The target is a DUF1579 family protein from Burkholderiales: MKLTDLHARLLGAWQGEKRLWMEGEGGPVFASASRLVVTPVAKGSFLSFAYSWAFDGKAQEGQLIVGNDNEAGTASAAWGDSFHMNARLMVCEGGVEAPGIVSLTGHYAAPPGPDWGWRITLDLPTPDGLRIVMHNIEPSGTAHLAVQADFARAPSA

The starting design is a 91-residue minibinder: MDLDDIEEFLADFDVDDEEEVEKALKVIEEAIETEPEFKKFAEQGFTAEDLLEALIWEKKNYGGGQSKFAPPWVNKLLNIVYAGKKKKKKK

Computed backbone of the complex, before any changes:
């Protein structure tokens, strides 16, 4: 199942809660209300995931733009967030991992060691539920939960 | 140097001043020997140089303070180093 096969299920307005673990699961968690709007962009070649959240009382925003390469059977994304990236984009590559699961991975510099990975997973656990999960990936491949945002469909405005 | 002084110095040192960077290394070396939270990093195999390089990188690339985007162990280090600023800011 490719990303485009899920396209109609992703579109629209969503609301829920974003949780952030900066020190991994078992450490402190920072929760906030989140709204997400998924729209087609560039004549439907990409989906835009525009979302809001908050940290320490300050409003935050993020943007994920996702497309797929039907010929290669892969997907790609660019991600930016007002909190995490100081105006730099993360470019991610991936595709359909399992039915209802799209996985996208980028990398960031983490001196003194090698680059770390960052995995973004789009999960559709139910017809009316959308989950975005992010993992901080050690160079060895060990994953640490970093973000879980759980959304339900929002009422039409 | 007590934990509050360690935190304040490591939060504020000038990454472009060679003398302050050398002092920061010595402060971290002492903290690893005297402070439980810093000793845990050494037990995980990180050296004082590792901690210093991570702090310098975060200051130069992400402004320091709140974690912008880092490994979980670096975020833990930043939380320790910047804990005193949170107390002073709330006052």
């Amino acid at each position: 199942m490719k990303l485009t096969d899920l396209h109609a299920r992703l579109l629209g307005a969503w609301q829920g809660e974003k949780r952030l673990w900066m020190e991994g699961e078992g450490g402190p968690v920072f929760a906030s209300a989140s709204r997400l709007v998924v729209t087609p962009v560039a004549k439907g070649s990409f989906l835009s995931f525009a979302y809001s959240w908050a940290f320490d009382g300050k409003a935050q925003e993020g943007q994920l733009i996702v497309g797929n390469d039907n010929e290669a059977g892969t997907a790609s994304a660019a991600w930016g967030d007002s909190f995490h990236m100081n105006a730099r984009l993360m470019v991610c590559e991936g595709g359909v991992e399992a039915p209802g699961i799209v996985s996208l991975t980028g990398h960031y510099a983490a001196p003194p060691g090698p680059d770390w990975g960052w995995r973004i997973t789009l999960d559709l656990p139910t017809p009316d539920g959308l989950r975005i999960v992010m993992h901080n990936i050690e160079p060895s491949g060990t994953a640490h939960l970093a973000v879980q945002a759980d959304f339900a469909r929002a009422p039409s405005a | 140097m007590d934990l509050d002084d360690i935190e304040e110095f490591l939060a504020d040192f000038d990454v472009d001043d060679e003398e302050e960077v050398e002092k920061a290394l010595k402060v971290i070396e002492e903290a690893i020997e005297t402070e439980p939270e810093f000793k845990k990093f050494a037990e995980q195999g990180f050296t004082a140089e590792d901690l210093l390089e991570a702090l310098i990188w975060e200051k130069k690339n992400y402004g320091g303070g709140q974690s912008k985007f880092a490994p979980p162990w670096v975020n833990k280090l930043l939380n320790i180093v910047y804990a005193g600023k949170k107390k002073k800011k709330k006052k």

The target's site combines aromatic strand residues, including Phe55, Trp79, Tyr108, Trp116 and Trp118, with loops around Met22, His84 and Pro111. The binder meets it with helix 4, helix 5 and the loop between them. All structures and binding effects here, however plausible, are computed rather than measured. Each design is built on the current lead, initially the starting sequence.

Would swapping aspartate 50 to glutamate and tyrosine 62 to phenylalanine hurt the binder's grip? In helix 4, Asp50 rests against target Pro112, and Tyr62 hydrogen-bonds to target Arg88.

Result: Yes, predicted binding weakens. Glu50 still meets Pro112, but Phe62 leaves Arg88 for target Asn86. Losing the tyrosine's hydroxyl may be the cost, though neither swap is tested alone.

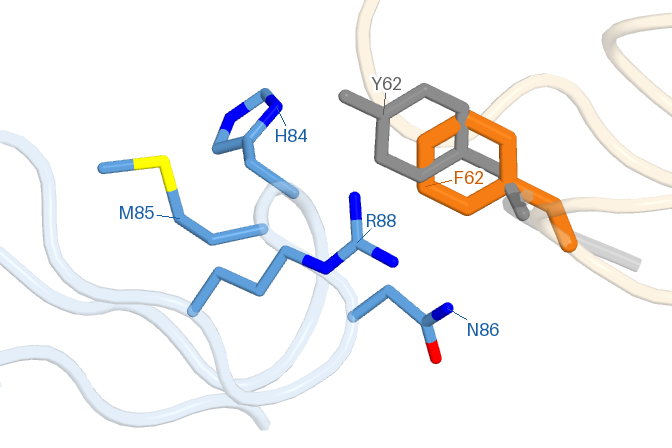
Tyrosine 62 to phenylalanine near target Asn86 and Arg88, with the old side chain gray, the new one orange and target residues blue. Throughout, dashed lines are the polar contacts of just the one model drawn; a bond that most other predictions lack is treated as absent in the text.

Is the binder stronger or weaker with glutamate 53 to aspartate, phenylalanine 69 to glutamine and proline 71 to leucine? Glu53 in helix 4 touches target Pro111 and Pro112. In the loop, Phe69 sits among target Trp79, His84, Met90, Tyr108 and Trp118, while Pro71 meets target Tyr108, Ala110 and Trp116.

Result: Much weaker, by prediction. No reliable bound arrangement emerges. Removing both a hydrophobic anchor and a rigid proline may unsettle the loop.

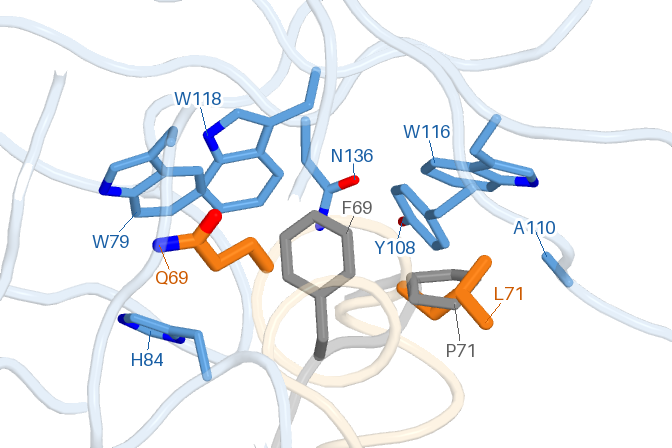
Phenylalanine 69 to glutamine and proline 71 to leucine, overlaid on the earlier design's pose near target Trp79, Tyr108 and Trp116.

Does swapping glutamine 66 to glutamate and proline 72 to methionine strengthen the hold? The loop's Gln66 lies against target Phe55 and Phe83. Pro72 opens helix 5, touching target Glu23, Trp116, Asn136 and His144.

Result: No, modelled binding gets weaker. Glu66 loses Phe83, and Met72 loses Trp116 and Asn136. Either a charge beside aromatic rings or the loss of proline's compact shape could be responsible.

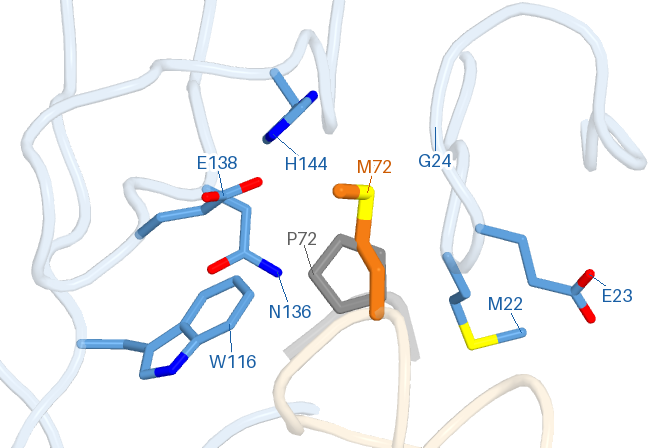
Proline 72 to methionine near target Glu23, Trp116, Asn136 and His144.

True or false: aspartate 50 to glutamate with proline 72 to aspartate would boost affinity. The binder's Asp50 touches target Pro112, and its Pro72 sits against target Glu23 and Trp116.

Result: False; predicted affinity falls sharply. The binder cannot be placed with confidence. Asp72 might be repelled by Glu23, although its effect cannot be separated from that of Glu50.

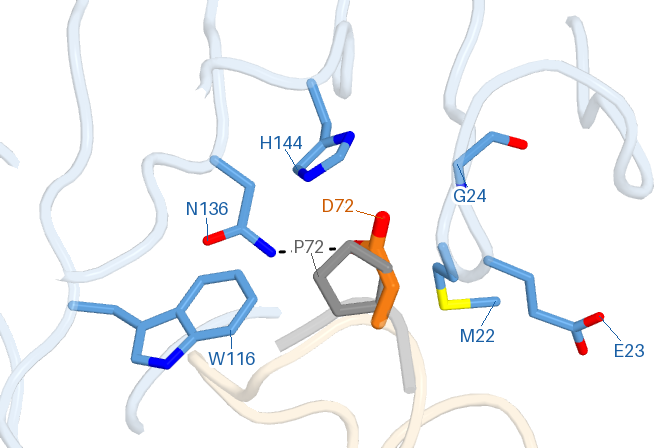
Proline 72 to aspartate near target Glu23, Trp116 and His144.

Would skipping phenylalanine 69 to leucine mean missing a better binder? The loop's Phe69 occupies the pocket lined by target Trp79, His84, Met90, Tyr108 and Trp118.

Result: Yes; it is predicted to bind better and becomes the current lead. Leu69 touches target Met85, Tyr108 and Trp118, and its backbone hydrogen-bonds to that of His84. A smaller hydrophobic side chain may let the loop settle more comfortably.

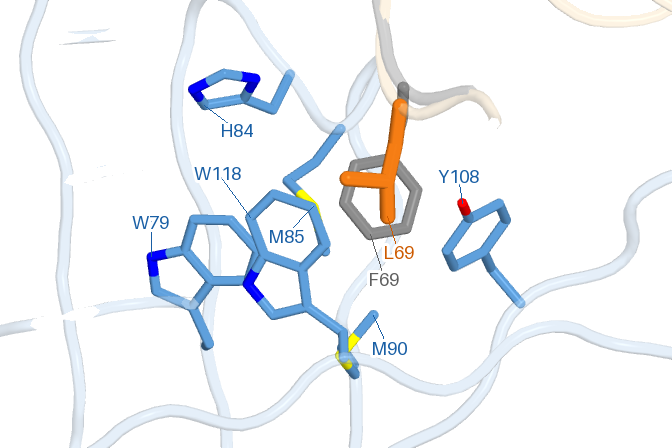
Phenylalanine 69 to leucine near target His84, Met85, Tyr108 and Trp118.

Would tyrosine 62 to tryptophan, leucine 69 to phenylalanine and alanine 70 to methionine disrupt binding? Tyr62 contacts target Asn86 and Arg88, Leu69 sits in the pocket, and the backbone of neighboring Ala70 hydrogen-bonds to target Tyr108 and Asn136.

Result: Yes, computed binding suffers. Trp62 finds no lasting partner, Phe69 lacks the His84 backbone bond, and Met70 keeps only the Asn136 bond. Binder Asn61 also loses its hydrogen bonds, suggesting that the added bulk shifts this stretch.

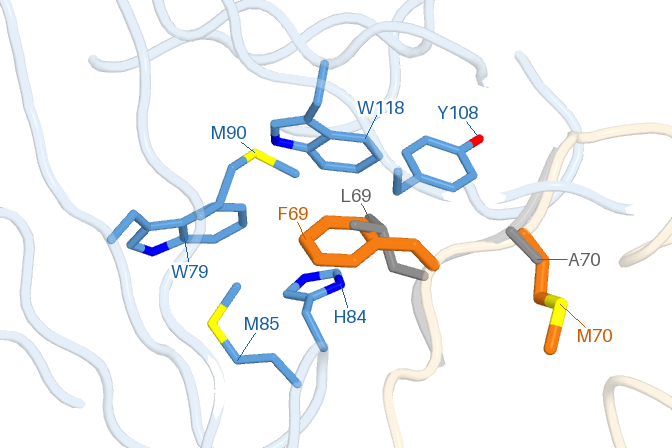
Leucine 69 to phenylalanine and alanine 70 to methionine near target Trp79, His84 and Tyr108.

Would lysine 86 to arginine loosen the binder's grip? Lys86, in helix 5, has no consistent contact with the target.

Result: No, binding is expected to hold steady, and the current lead stays. Arg86 finds no stable partner either, which probably explains the tie.

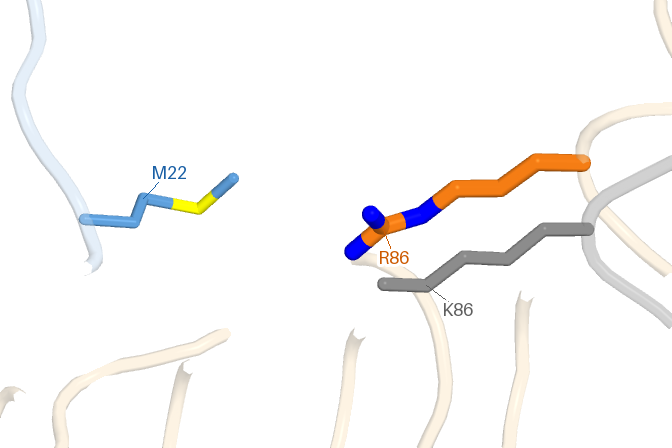
Lysine 86 to arginine, shown with target Met22.

Does lysine 68 to glycine make a stronger or weaker binder? The loop's Lys68 only grazes target Phe83 and His84.

Result: Stronger, by prediction, and this becomes the current lead. Gly68 itself makes little contact. Binder Trp57 gains a hydrogen bond to the backbone of target Ala109, while Leu69 reaches target Met90 but loses its His84 backbone bond. Glycine's flexibility may let the loop reseat.

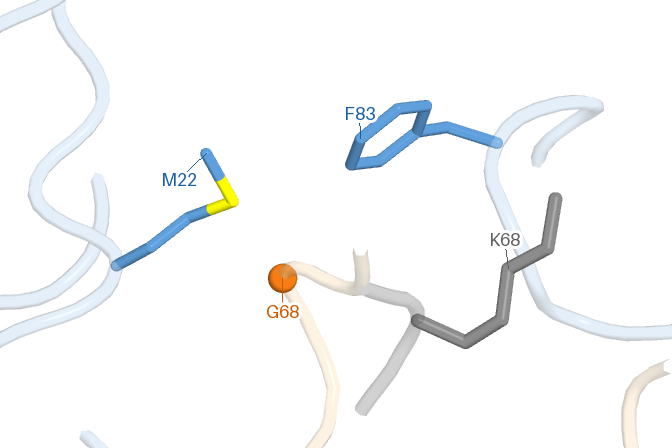
Lysine 68 to glycine near target Met22 and Phe83, with the old binder overlaid on the new pose.

Does glutamine 66 to valine strengthen the hold? In the current lead, this loop residue leans on target Phe55.

Result: No, predicted binding stays roughly where it was, and the swap is set aside. Val66 keeps Phe55 and adds a backbone hydrogen bond to target His84. Binder Trp57 loses its bond to target Ala109, so gains and losses may cancel.

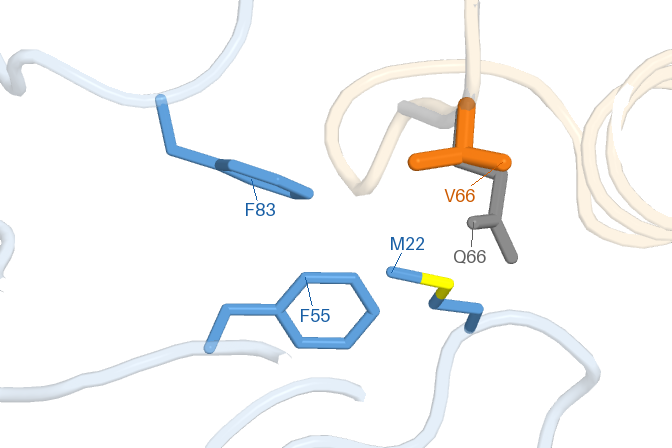
Glutamine 66 to valine near target Met22, Phe55 and Phe83.

True or false: glutamate 53 to isoleucine, glutamine 66 to valine and lysine 86 to arginine together would boost affinity. Glu53 lies on target Pro111 and Pro112, Gln66 meets target Phe55, and Lys86 now brushes target Asp56.

Result: True, predicted affinity rises, and all three join the current lead. Ile53 gives the prolines a nonpolar partner, and Val66 contacts target Met22, Phe55 and Phe83. Arg86 rests on Phe55 and forms a salt bridge with Asp56. The last two swaps make little difference singly, so the gain may come from Ile53 or from the combination.

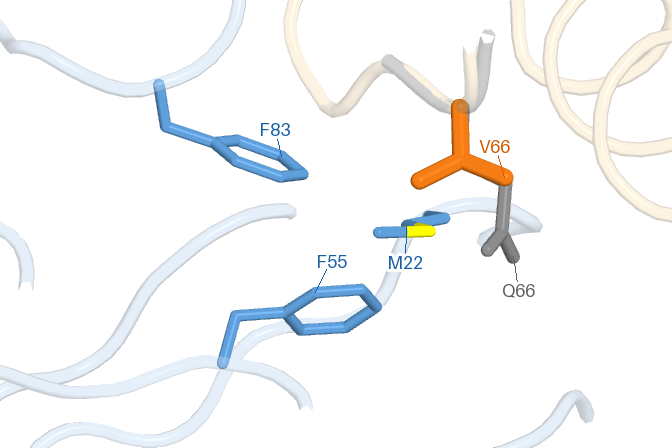
Glutamine 66 to valine in the combined design, beside target Met22, Phe55 and Phe83.

Would passing over glutamate 58 to phenylalanine, tyrosine 62 to alanine and leucine 69 to tyrosine mean missing a better binder? Glu58 in helix 4 hydrogen-bonds to target His84, Tyr62 touches target His84 and Met85, and Leu69 fills the pocket.

Result: No; modelled binding declines. Phe58 meets Met85, Ala62 hardly reaches it, and Tyr69 stays in the pocket. The hydrogen bonds from binder positions 58, 61 and 67 disappear, which may outweigh the new packing.

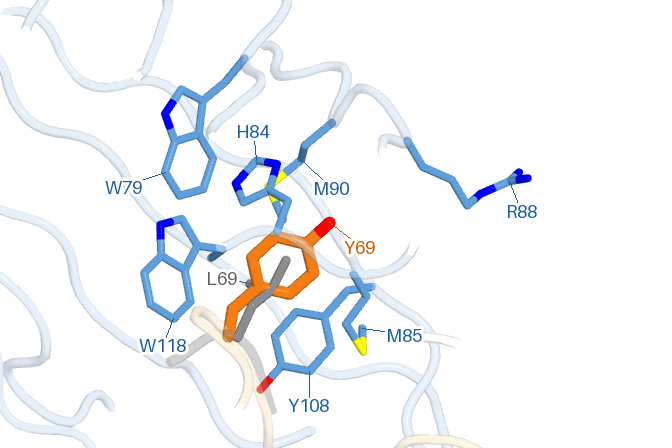
Leucine 69 to tyrosine near target Trp79, His84, Met85 and Tyr108.

Would glutamate 58 to histidine and asparagine 79 to leucine disrupt binding? Glu58 hydrogen-bonds to target His84, and Asn79, in helix 5, to target Glu23.

Result: No, predicted binding improves, and both enter the current lead. His58 has no regular contact, but Leu79 spreads across target Met22, Glu23 and Phe30. Binder Gly68 gains backbone hydrogen bonds to target Phe83 and His84. Broader packing and a better seated loop may both help, though neither swap is isolated.

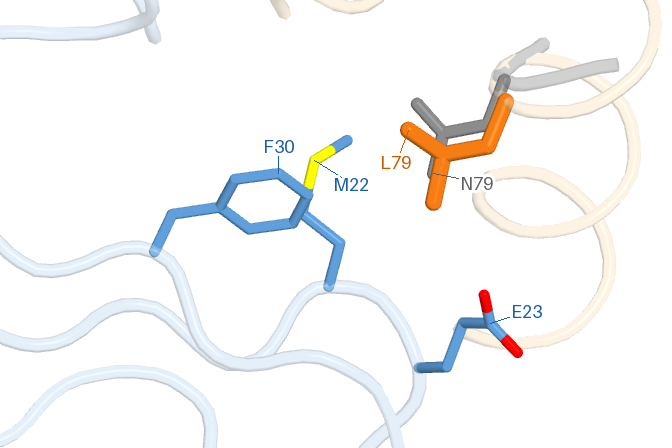
Asparagine 79 to leucine near target Met22, Glu23 and Phe30.

Would leucine 69 to asparagine and lysine 90 to histidine hurt the grip? Leu69 contacts target Trp79, His84, Met85, Tyr108 and Trp118. Lys90, late in helix 5, forms a salt bridge with target Asp56.

Result: No, computed binding holds about steady, and the current lead is unchanged. Asn69 keeps Tyr108 and Trp118 and hydrogen-bonds to His84, while His90 only skims Asp56. The new bonds may offset the lost packing and salt bridge.

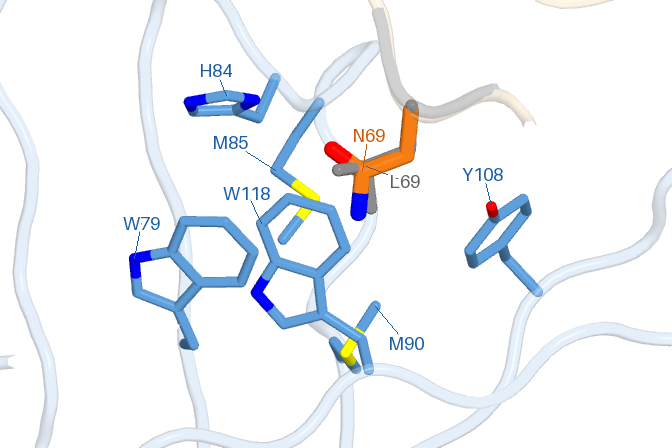
Leucine 69 to asparagine near target His84, Tyr108 and Trp118.

Is the binder stronger or weaker with isoleucine 53 to valine, leucine 69 to tyrosine and leucine 79 to proline? Ile53 covers target Pro111 and Pro112, Leu69 occupies the pocket, and Leu79 meets target Met22, Glu23 and Phe30.

Result: Weaker, as modelled. Val53 and Tyr69 retain their partners, but Pro79 loses its own, and binder Trp73 leaves target Pro112. Proline probably distorts helix 5, though the other swaps may contribute.

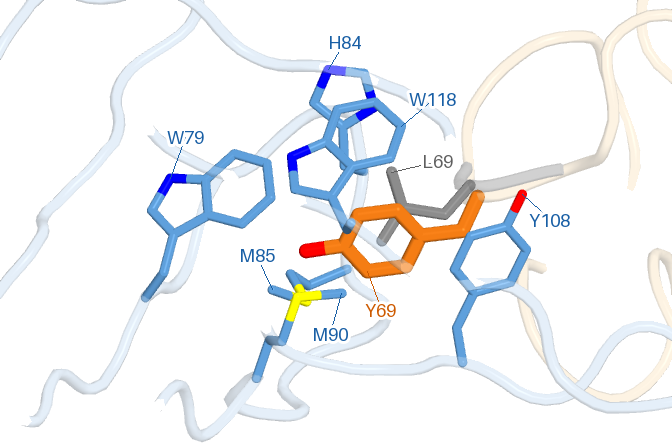
Leucine 69 to tyrosine among target Trp79, Met90, Tyr108 and Trp118.

Does leucine 79 to histidine strengthen the hold? Leu79 lies against target Met22, Glu23 and Phe30.

Result: No, predicted binding stays about level, so leucine remains. His79 keeps those partners and hydrogen-bonds to Glu23, while binder Lys90 loses its salt bridge to target Asp56. Covering this patch may matter more than being strictly hydrophobic.

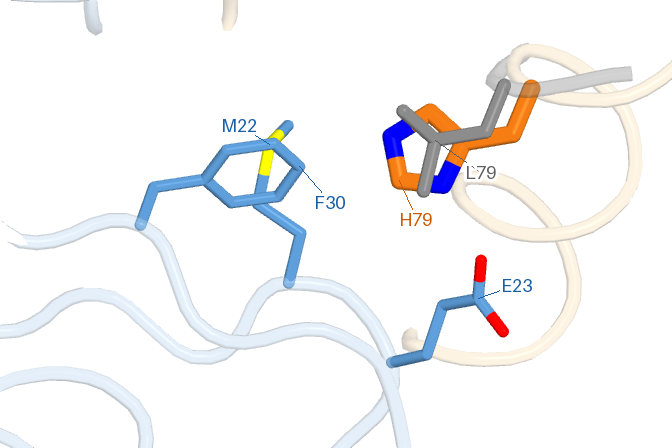
Leucine 79 to histidine near target Met22, Glu23 and Phe30.

The best design overall carries Ile53, His58, Val66, Gly68, Leu69, Leu79 and Arg86: MDLDDIEEFLADFDVDDEEEVEKALKVIEEAIETEPEFKKFAEQGFTAEDLLIALIWHKKNYGGGVSGLAPPWVNKLLLIVYAGKRKKKKK

It is predicted to bind far better than the starting design, and its interface is modelled with confidence.

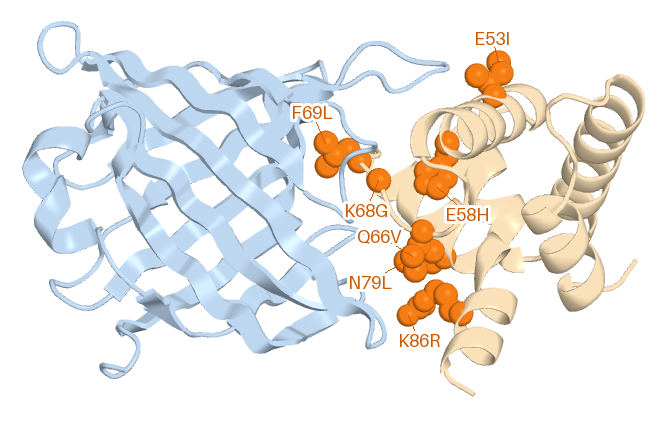
The final complex, with the target pale blue, the binder pale orange and side chains that differ from the start as orange spheres.

What does this target want from a binder? The predictions favor a closely fitting loop, with valine at 66 against target Phe55 and Phe83, glycine at 68, and a medium-sized residue at 69 in the aromatic pocket. Leucine suits that pocket, and asparagine appears tolerated. Binder Ala70 supplies backbone hydrogen bonds, while Pro71 and Pro72 rest on target Trp116.

On the binder's helices, they favor nonpolar Ile53, Trp57 and Trp73 around target Pro111 and Pro112, leucine or histidine at 79, and positive charges at 86 and 90 facing target Asp56. They disfavor aromatic rings at binder position 69. On the less certain evidence of combined swaps, they also argue against replacing the binder's Tyr62, Pro71 or Pro72, or putting proline at 79.